Improving a minibinder against riboflavin kinase

The target is riboflavin kinase from Tylenchina, possibly a single domain of it: MTLSTNAIADSATKLLPYFFRGKVVYGFGRGGKKLNCPTANLEPATVVLLPNEFPNGVYAGFAKVDKSELYPMVMSVGYNPHFNNEKKTLEVHILKEFDNDFYDSVVEAVALEYIRPMQSFTSLGELIDAIESDKDSARSTMNAARLVEYQNHSFFSS

The starting minibinder: MNEAVREAVERILRRFRRGNSPERVARELEDFIDEIRALARSNIDPTMRRLARELIEELEEVLEELRRR

Folding the sequences together gives this model.
Amino acid sequence: MTLSTNAIADSATKLLPYFFRGKVVYGFGRGGKKLNCPTANLEPATVVLLPNEFPNGVYAGFAKVDKSELYPMVMSVGYNPHFNNEKKTLEVHILKEFDNDFYDSVVEAVALEYIRPMQSFTSLGELIDAIESDKDSARSTMNAARLVEYQNHSFFSS
Amino acid sequence: MNEAVREAVERILRRFRRGNSPERVARELEDFIDEIRALARSNIDPTMRRLARELIEELEEVLEELRRR
Repeated sequence: MTLSTNAIADSATKLLPYFFRGKVVYGFGRGGKKLNCPTANLEPATVVLLPNEFPNGVYAGFAKVDKSELYPMVMSVGYNPHFNNEKKTLEVHILKEFDNDFYDSVVEAVALEYIRPMQSFTSLGELIDAIESDKDSARSTMNAARLVEYQNHSFFSS
Repeated sequence: MNEAVREAVERILRRFRRGNSPERVARELEDFIDEIRALARSNIDPTMRRLARELIEELEEVLEELRRR
């Protein structure tokens, strides 16, 4: 057993559940608009509220976009290596294929489980595997009973 | 195109084309591109970031082709 592995998981657990809300920011690589199945980059104001001691890594939880239903999500917390490690990054991927585009949308979310630390990949195959493994972990841990519990939570009842 | 990128494109497309309409493939591909971009942005070393960017560029070309149909 390594202390760093247990310490990271313990530190993350102390900060969960973590509820947050924020506007989605688009990347411009695909026409500058939010698309059907977003990996949401949240606006800086939301990211700044994330505690500095919040461990970097990948988390599972639930999220919704605007007035949608609540769905499982994968959340990534990291630092941008090009900004002096002063700012965390917060990416949310909702495990739902939406039929419509999102514009100026608000994501409301709760992180519930720490899945893994951030990972260095040695191949594109490993990167692809990690994307799928994270989604599978989120689907299995964000079960129906938990969905009902959080769907009724006052944070999401507006 | 880098051979690793070519193999990755083929793997991703094989995954999404199973019995799906071009419209569904396009939506799933957009989502997957976003996930690659997110992982590449945060914590992947510079070599992997370059490979991921190249992969994204190739997948975006495929996405553009699917939307022209």

All structures and binding outcomes here are predictions about the interface, with no experiment behind them.

What does F32V+I33L do to the starting binder? It is predicted to bind far worse. In the binder's second helix, F32 rests against target I128, I131 and E132, while I33 has no lasting contact. The variant cannot be placed reliably, so lost packing at position 32 is only a plausible explanation.

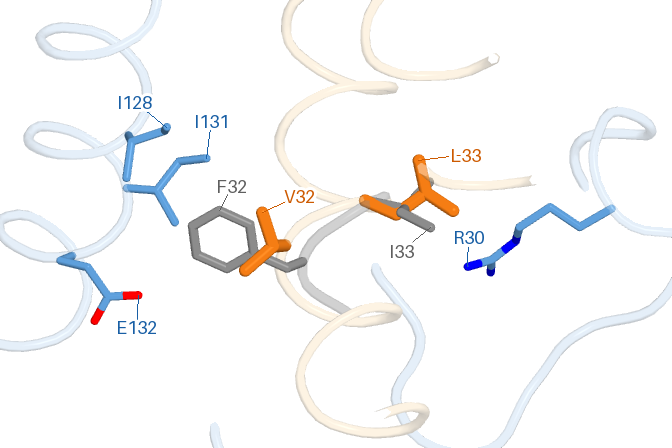
F32V+I33L laid onto the earlier pose near target I128, I131 and E132, with old side chains gray, new ones orange and target residues blue. Dashes in these pictures mark polar contacts in a single prediction; the description keeps to bonds found in a majority of the models.

How does F32P+E60D fare? It is predicted to destabilize the complex greatly, and no trustworthy pose emerges. Binder E60, in the third helix, has no steady partner. Proline removes the ring at 32 and lacks the backbone NH that a helix uses for hydrogen bonding, making it the likelier cause.

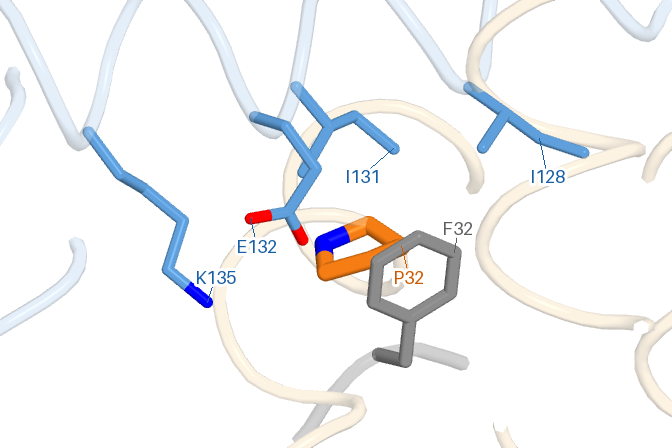
F32P laid onto the earlier pose beside target I128, I131, E132 and K135.

What about R15L+E60N? Predicted binding is about the same. R15, in the binder's first helix, forms a salt bridge with target E132; leucine gives this up but still leans on E132. Position 60 remains out of contact. The salt bridge appears dispensable, and the starting design is retained.

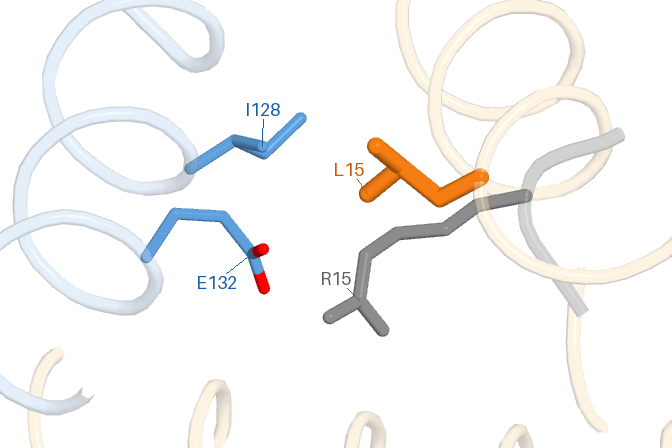
R15L beside target I128 and E132.

What follows from L51F+L55K? The design is predicted to bind much worse. Both leucines, in the binder's third helix, originally meet target L124. A bulkier ring and a charged lysine may fit this nonpolar contact poorly, but there is no dependable pose to show how.

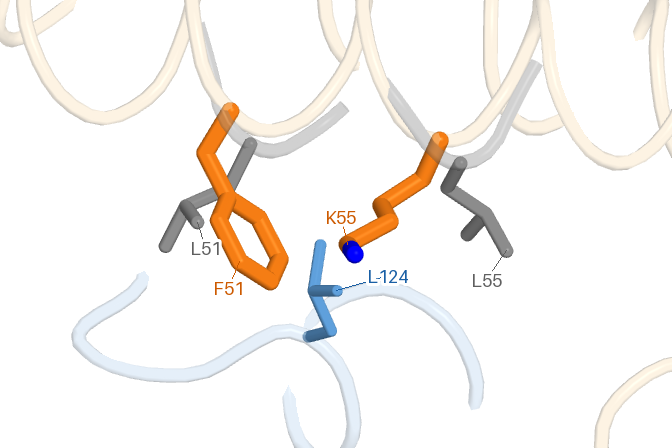
L51F+L55K laid onto the earlier pose at target L124.

How does E30F+I44L compare? The predicted stability of the complex hardly moves. Binder E30, in the second helix, only grazes target L35, and phenylalanine finds no regular partner there. Loop position 44 has none before or after. Nonpolar side chains presumably offer little unless they reach the target, and neither change is kept.

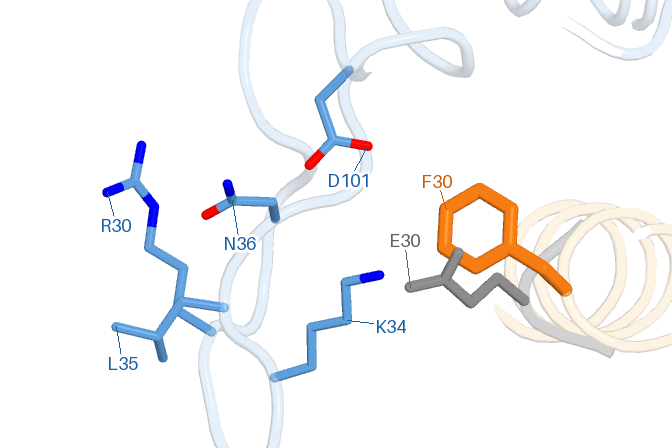
E30F with target R30, K34, L35 and N36.

What happens with L51Y+L55V? This variant is predicted to bind worse. Both new side chains still touch target L124, so the contacts alone do not explain the decline. The leucines may simply match its shape better than a large tyrosine and a short valine do.

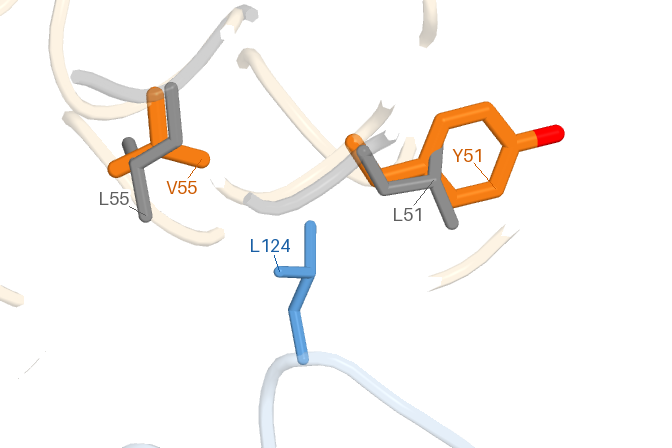
L51Y+L55V around target L124.

What is the effect of N43I+M48R? It is predicted to destabilize the complex severely. M48, in the binder's third helix, lies across target F121, T122, S123 and L124. Arginine keeps only F121, adding a hydrogen bond to its backbone. Binder loop position 43 loses its faint touch on target Q119 and S120, while binder I36 and L39 leave target L127 and F121, respectively. The hydrogen bond seems a poor trade for so much packing.

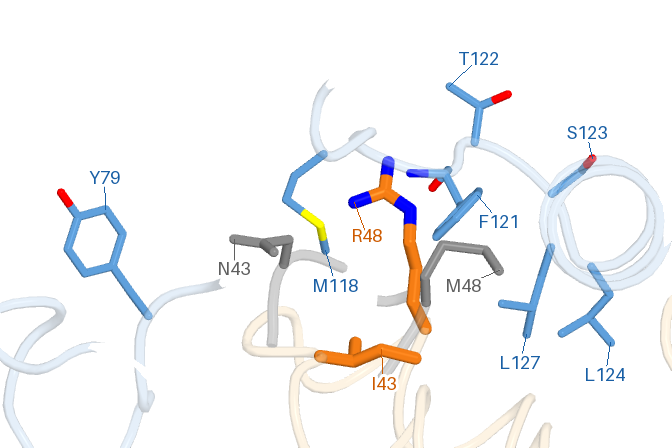
N43I+M48R with target M118, F121, T122, S123, L124 and L127.

Where does R11L+S42N lead? Predicted binding stays level, so neither change is adopted. In the binder's first helix, L11 retains arginine's contact with target I128 but loses the salt bridge to D129 and the hydrogen bond to the G125 backbone. Binder R15 also stops packing against target E132. In the second helix, S42 only brushes target Y79 and M118, whereas N42 settles against M118. These gains and losses may cancel, or all may be minor.

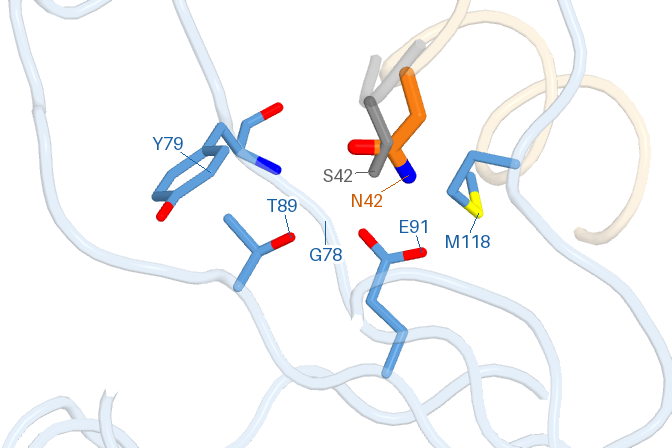
S42N among target G78, Y79, T89, E91 and M118.

What comes of F32Y+D34S? The complex is predicted to be about as stable as before. Binder Y32 keeps target I131 and E132, losing I128 but gaining a hydrogen bond to E132. On the same helix, S34 meets target T39 as aspartate does, while binder L39 loses target L127. Tyrosine seems to preserve enough of phenylalanine's role, but the starting sequence remains the best design so far.

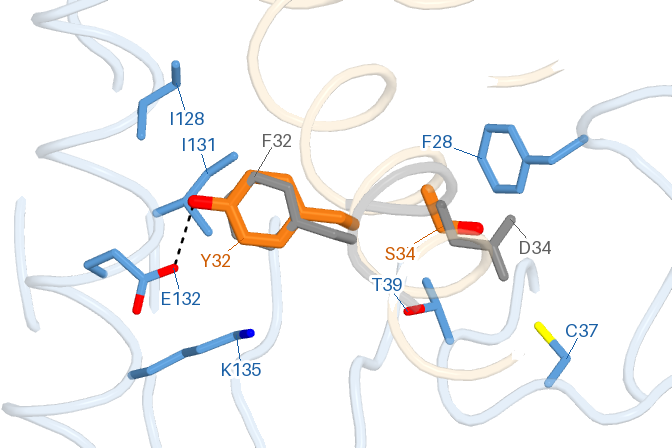
F32Y+D34S with target T39, I128, I131 and E132.

How does R15K+S42Y turn out? It is predicted to bind better and becomes the best design so far. Binder K15 preserves both packing and salt bridge with target E132. Y42 reaches well beyond serine, lying against target G78, Y79 and M118 and hydrogen bonding to T89, although binder I36 loses target L127. A ring that fills space and carries a hydroxyl is a plausible source of the gain, but the trial does not separate the changes.

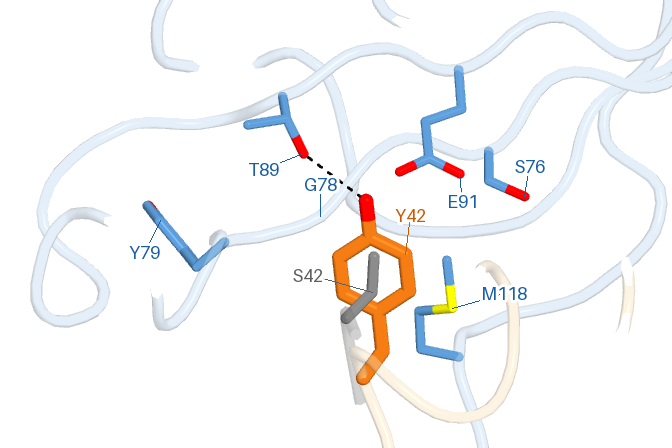
S42Y among target S76, G78, Y79, T89, E91 and M118.

With those changes carried forward, what does L39I+Y42W do? Predicted binding is essentially unchanged. Binder W42 covers the same target residues as tyrosine, without the hydrogen bond to T89. In the second helix, I39 adds target I131 to F121 and L127. Binder I36 trades target I131 for L127, and binder E35 loses its hydrogen bond to target H93. Either large ring seems acceptable at 42, but this pair is not kept.

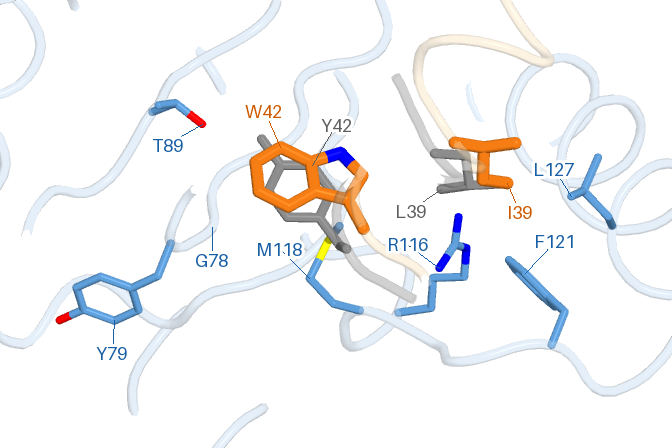
L39I+Y42W with target G78, Y79, T89, M118, F121 and L127.

What results from E35F+L39E? It is predicted to stabilize the complex, and both changes join the best design so far. In the binder's second helix, F35 gives up glutamate's hydrogen bond to target H93 and salt bridge to K135. It still packs against both and against I131, and now reaches V74 and L95, suggesting that this site suits a nonpolar ring. Binder E39 leaves target F121, keeps L127 and pairs with the positive R116, despite the nearby negative D134.

The pose also shifts. Binder R24 pairs with target E97, binder R11 hydrogen bonds to the target G125 backbone, and binder Y42 reaches target S76, while binder M48 leaves target T122 and L124. Neither change can be credited alone.

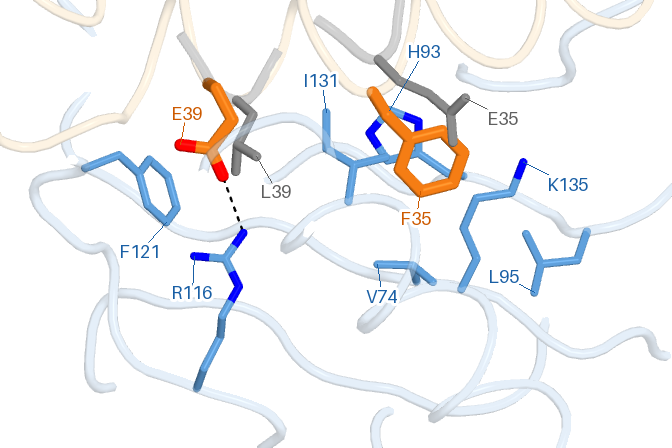
E35F+L39E with target V74, H93, L95, R116, I131 and K135.

How does this design respond to F32L+F35N? It is predicted to bind far worse. Binder L32 holds only target I131. N35 touches I131 too and hydrogen bonds to target H93, but loses V74, L95 and K135. Binder R11 and K15 shed contacts as well, and new packing by binder I36, E39 and N43 apparently cannot make up for removing both rings.

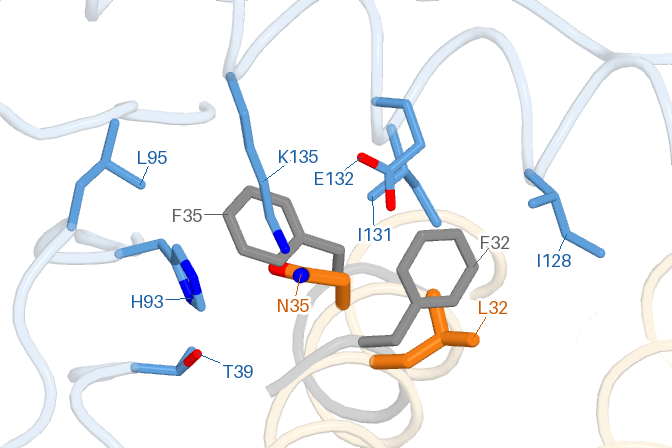
F32L+F35N with target H93, L95, I128, I131, E132 and K135.

And F32L+N43D? This pair is predicted to destabilize the complex sharply, leaving no reliable pose. In the best design so far, binder N43 hydrogen bonds to the backbone of target Q119. The recurrence of F32L casts suspicion on leucine's fit against target I128, I131 and E132, though the new charge in the loop could also contribute.

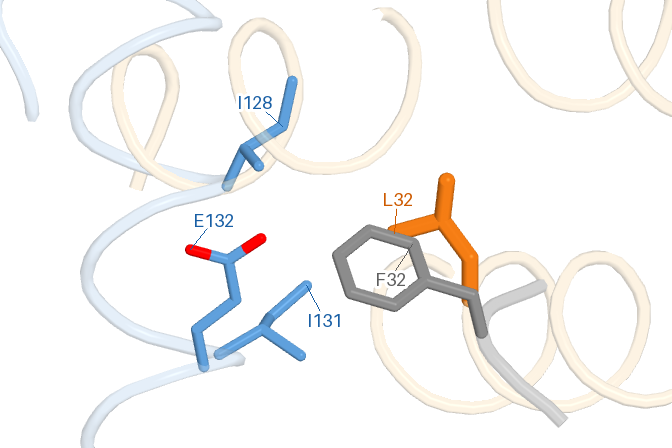
F32L laid onto the earlier pose beside target I128, I131 and E132.

What does F32I+E60L bring? The design is predicted to bind about equally well, and the changes are not retained. Binder I32 only skims target I128 and E132, and L60 loses the salt bridge that E60 now makes with target R30. A ring at 32 therefore seems not to be essential here. The contacts do not explain why the isoleucine variant is tolerated when the leucine variants are not.

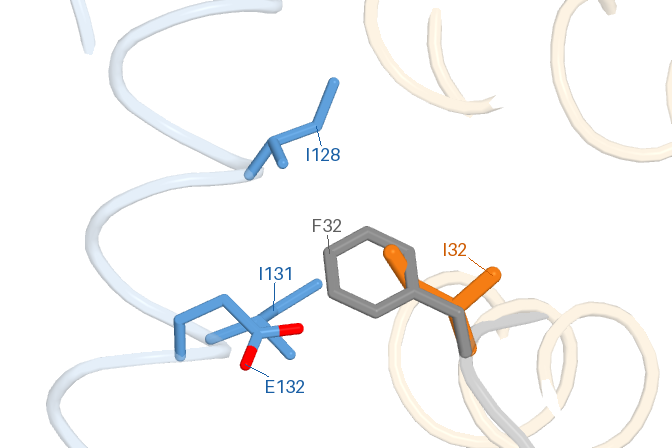
F32I beside target I128, I131 and E132.

How does A8L+I56V perform? It is predicted to bind much worse. In the binder's first helix, A8 touches target L124, and leucine adds I128; position 56, in the third helix, has no steady contact either way. Other packing appears, but binder R11 loses its hydrogen bond to target G125, and binder D45 leaves target S120. Leucine may crowd a close approach, or valine may weaken the binder's own fold; the contacts do not settle it.

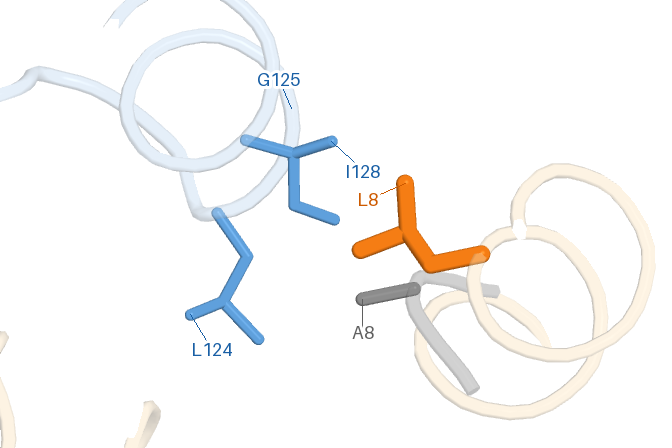
A8L beside target L124, G125 and I128.

The best design overall carries R15K+E35F+L39E+S42Y and is predicted to bind far better than the start, with a confidently modelled interface: MNEAVREAVERILRKFRRGNSPERVARELEDFIDFIRAEARYNIDPTMRRLARELIEELEEVLEELRRR

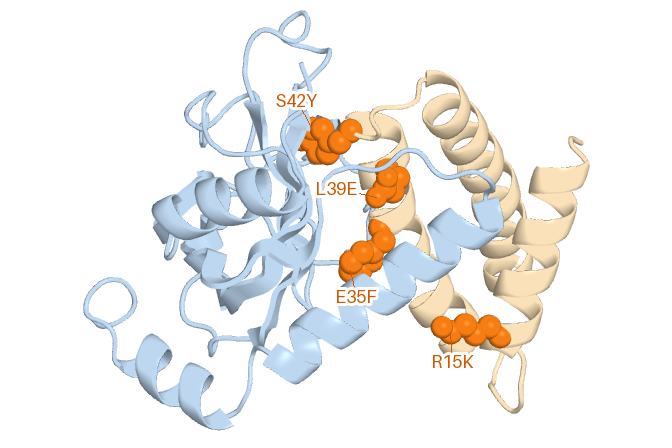
The final complex, with the target pale blue, the binder pale orange and side chains that differ from the start as orange spheres.

The predictions favor a binder whose second helix carries the interface: phenylalanine at 35 against target V74, H93, L95 and I131, together with glutamate at 39 beside target R116, and tyrosine or tryptophan at 42 against target G78, Y79 and M118. At binder position 32 they favor keeping phenylalanine, with tyrosine and isoleucine tolerated in the pairs tried. Around target F121 to L127, they favor the binder's small A8 and nonpolar M48, L51 and L55. Salt bridges from binder positions 11, 15 and 60 appear less important.

Although every trial involves paired changes, the predictions argue against valine, proline or leucine at binder position 32, asparagine at 35, leucine at 8, aromatic rings at 51 and positive charges at 48 or 55.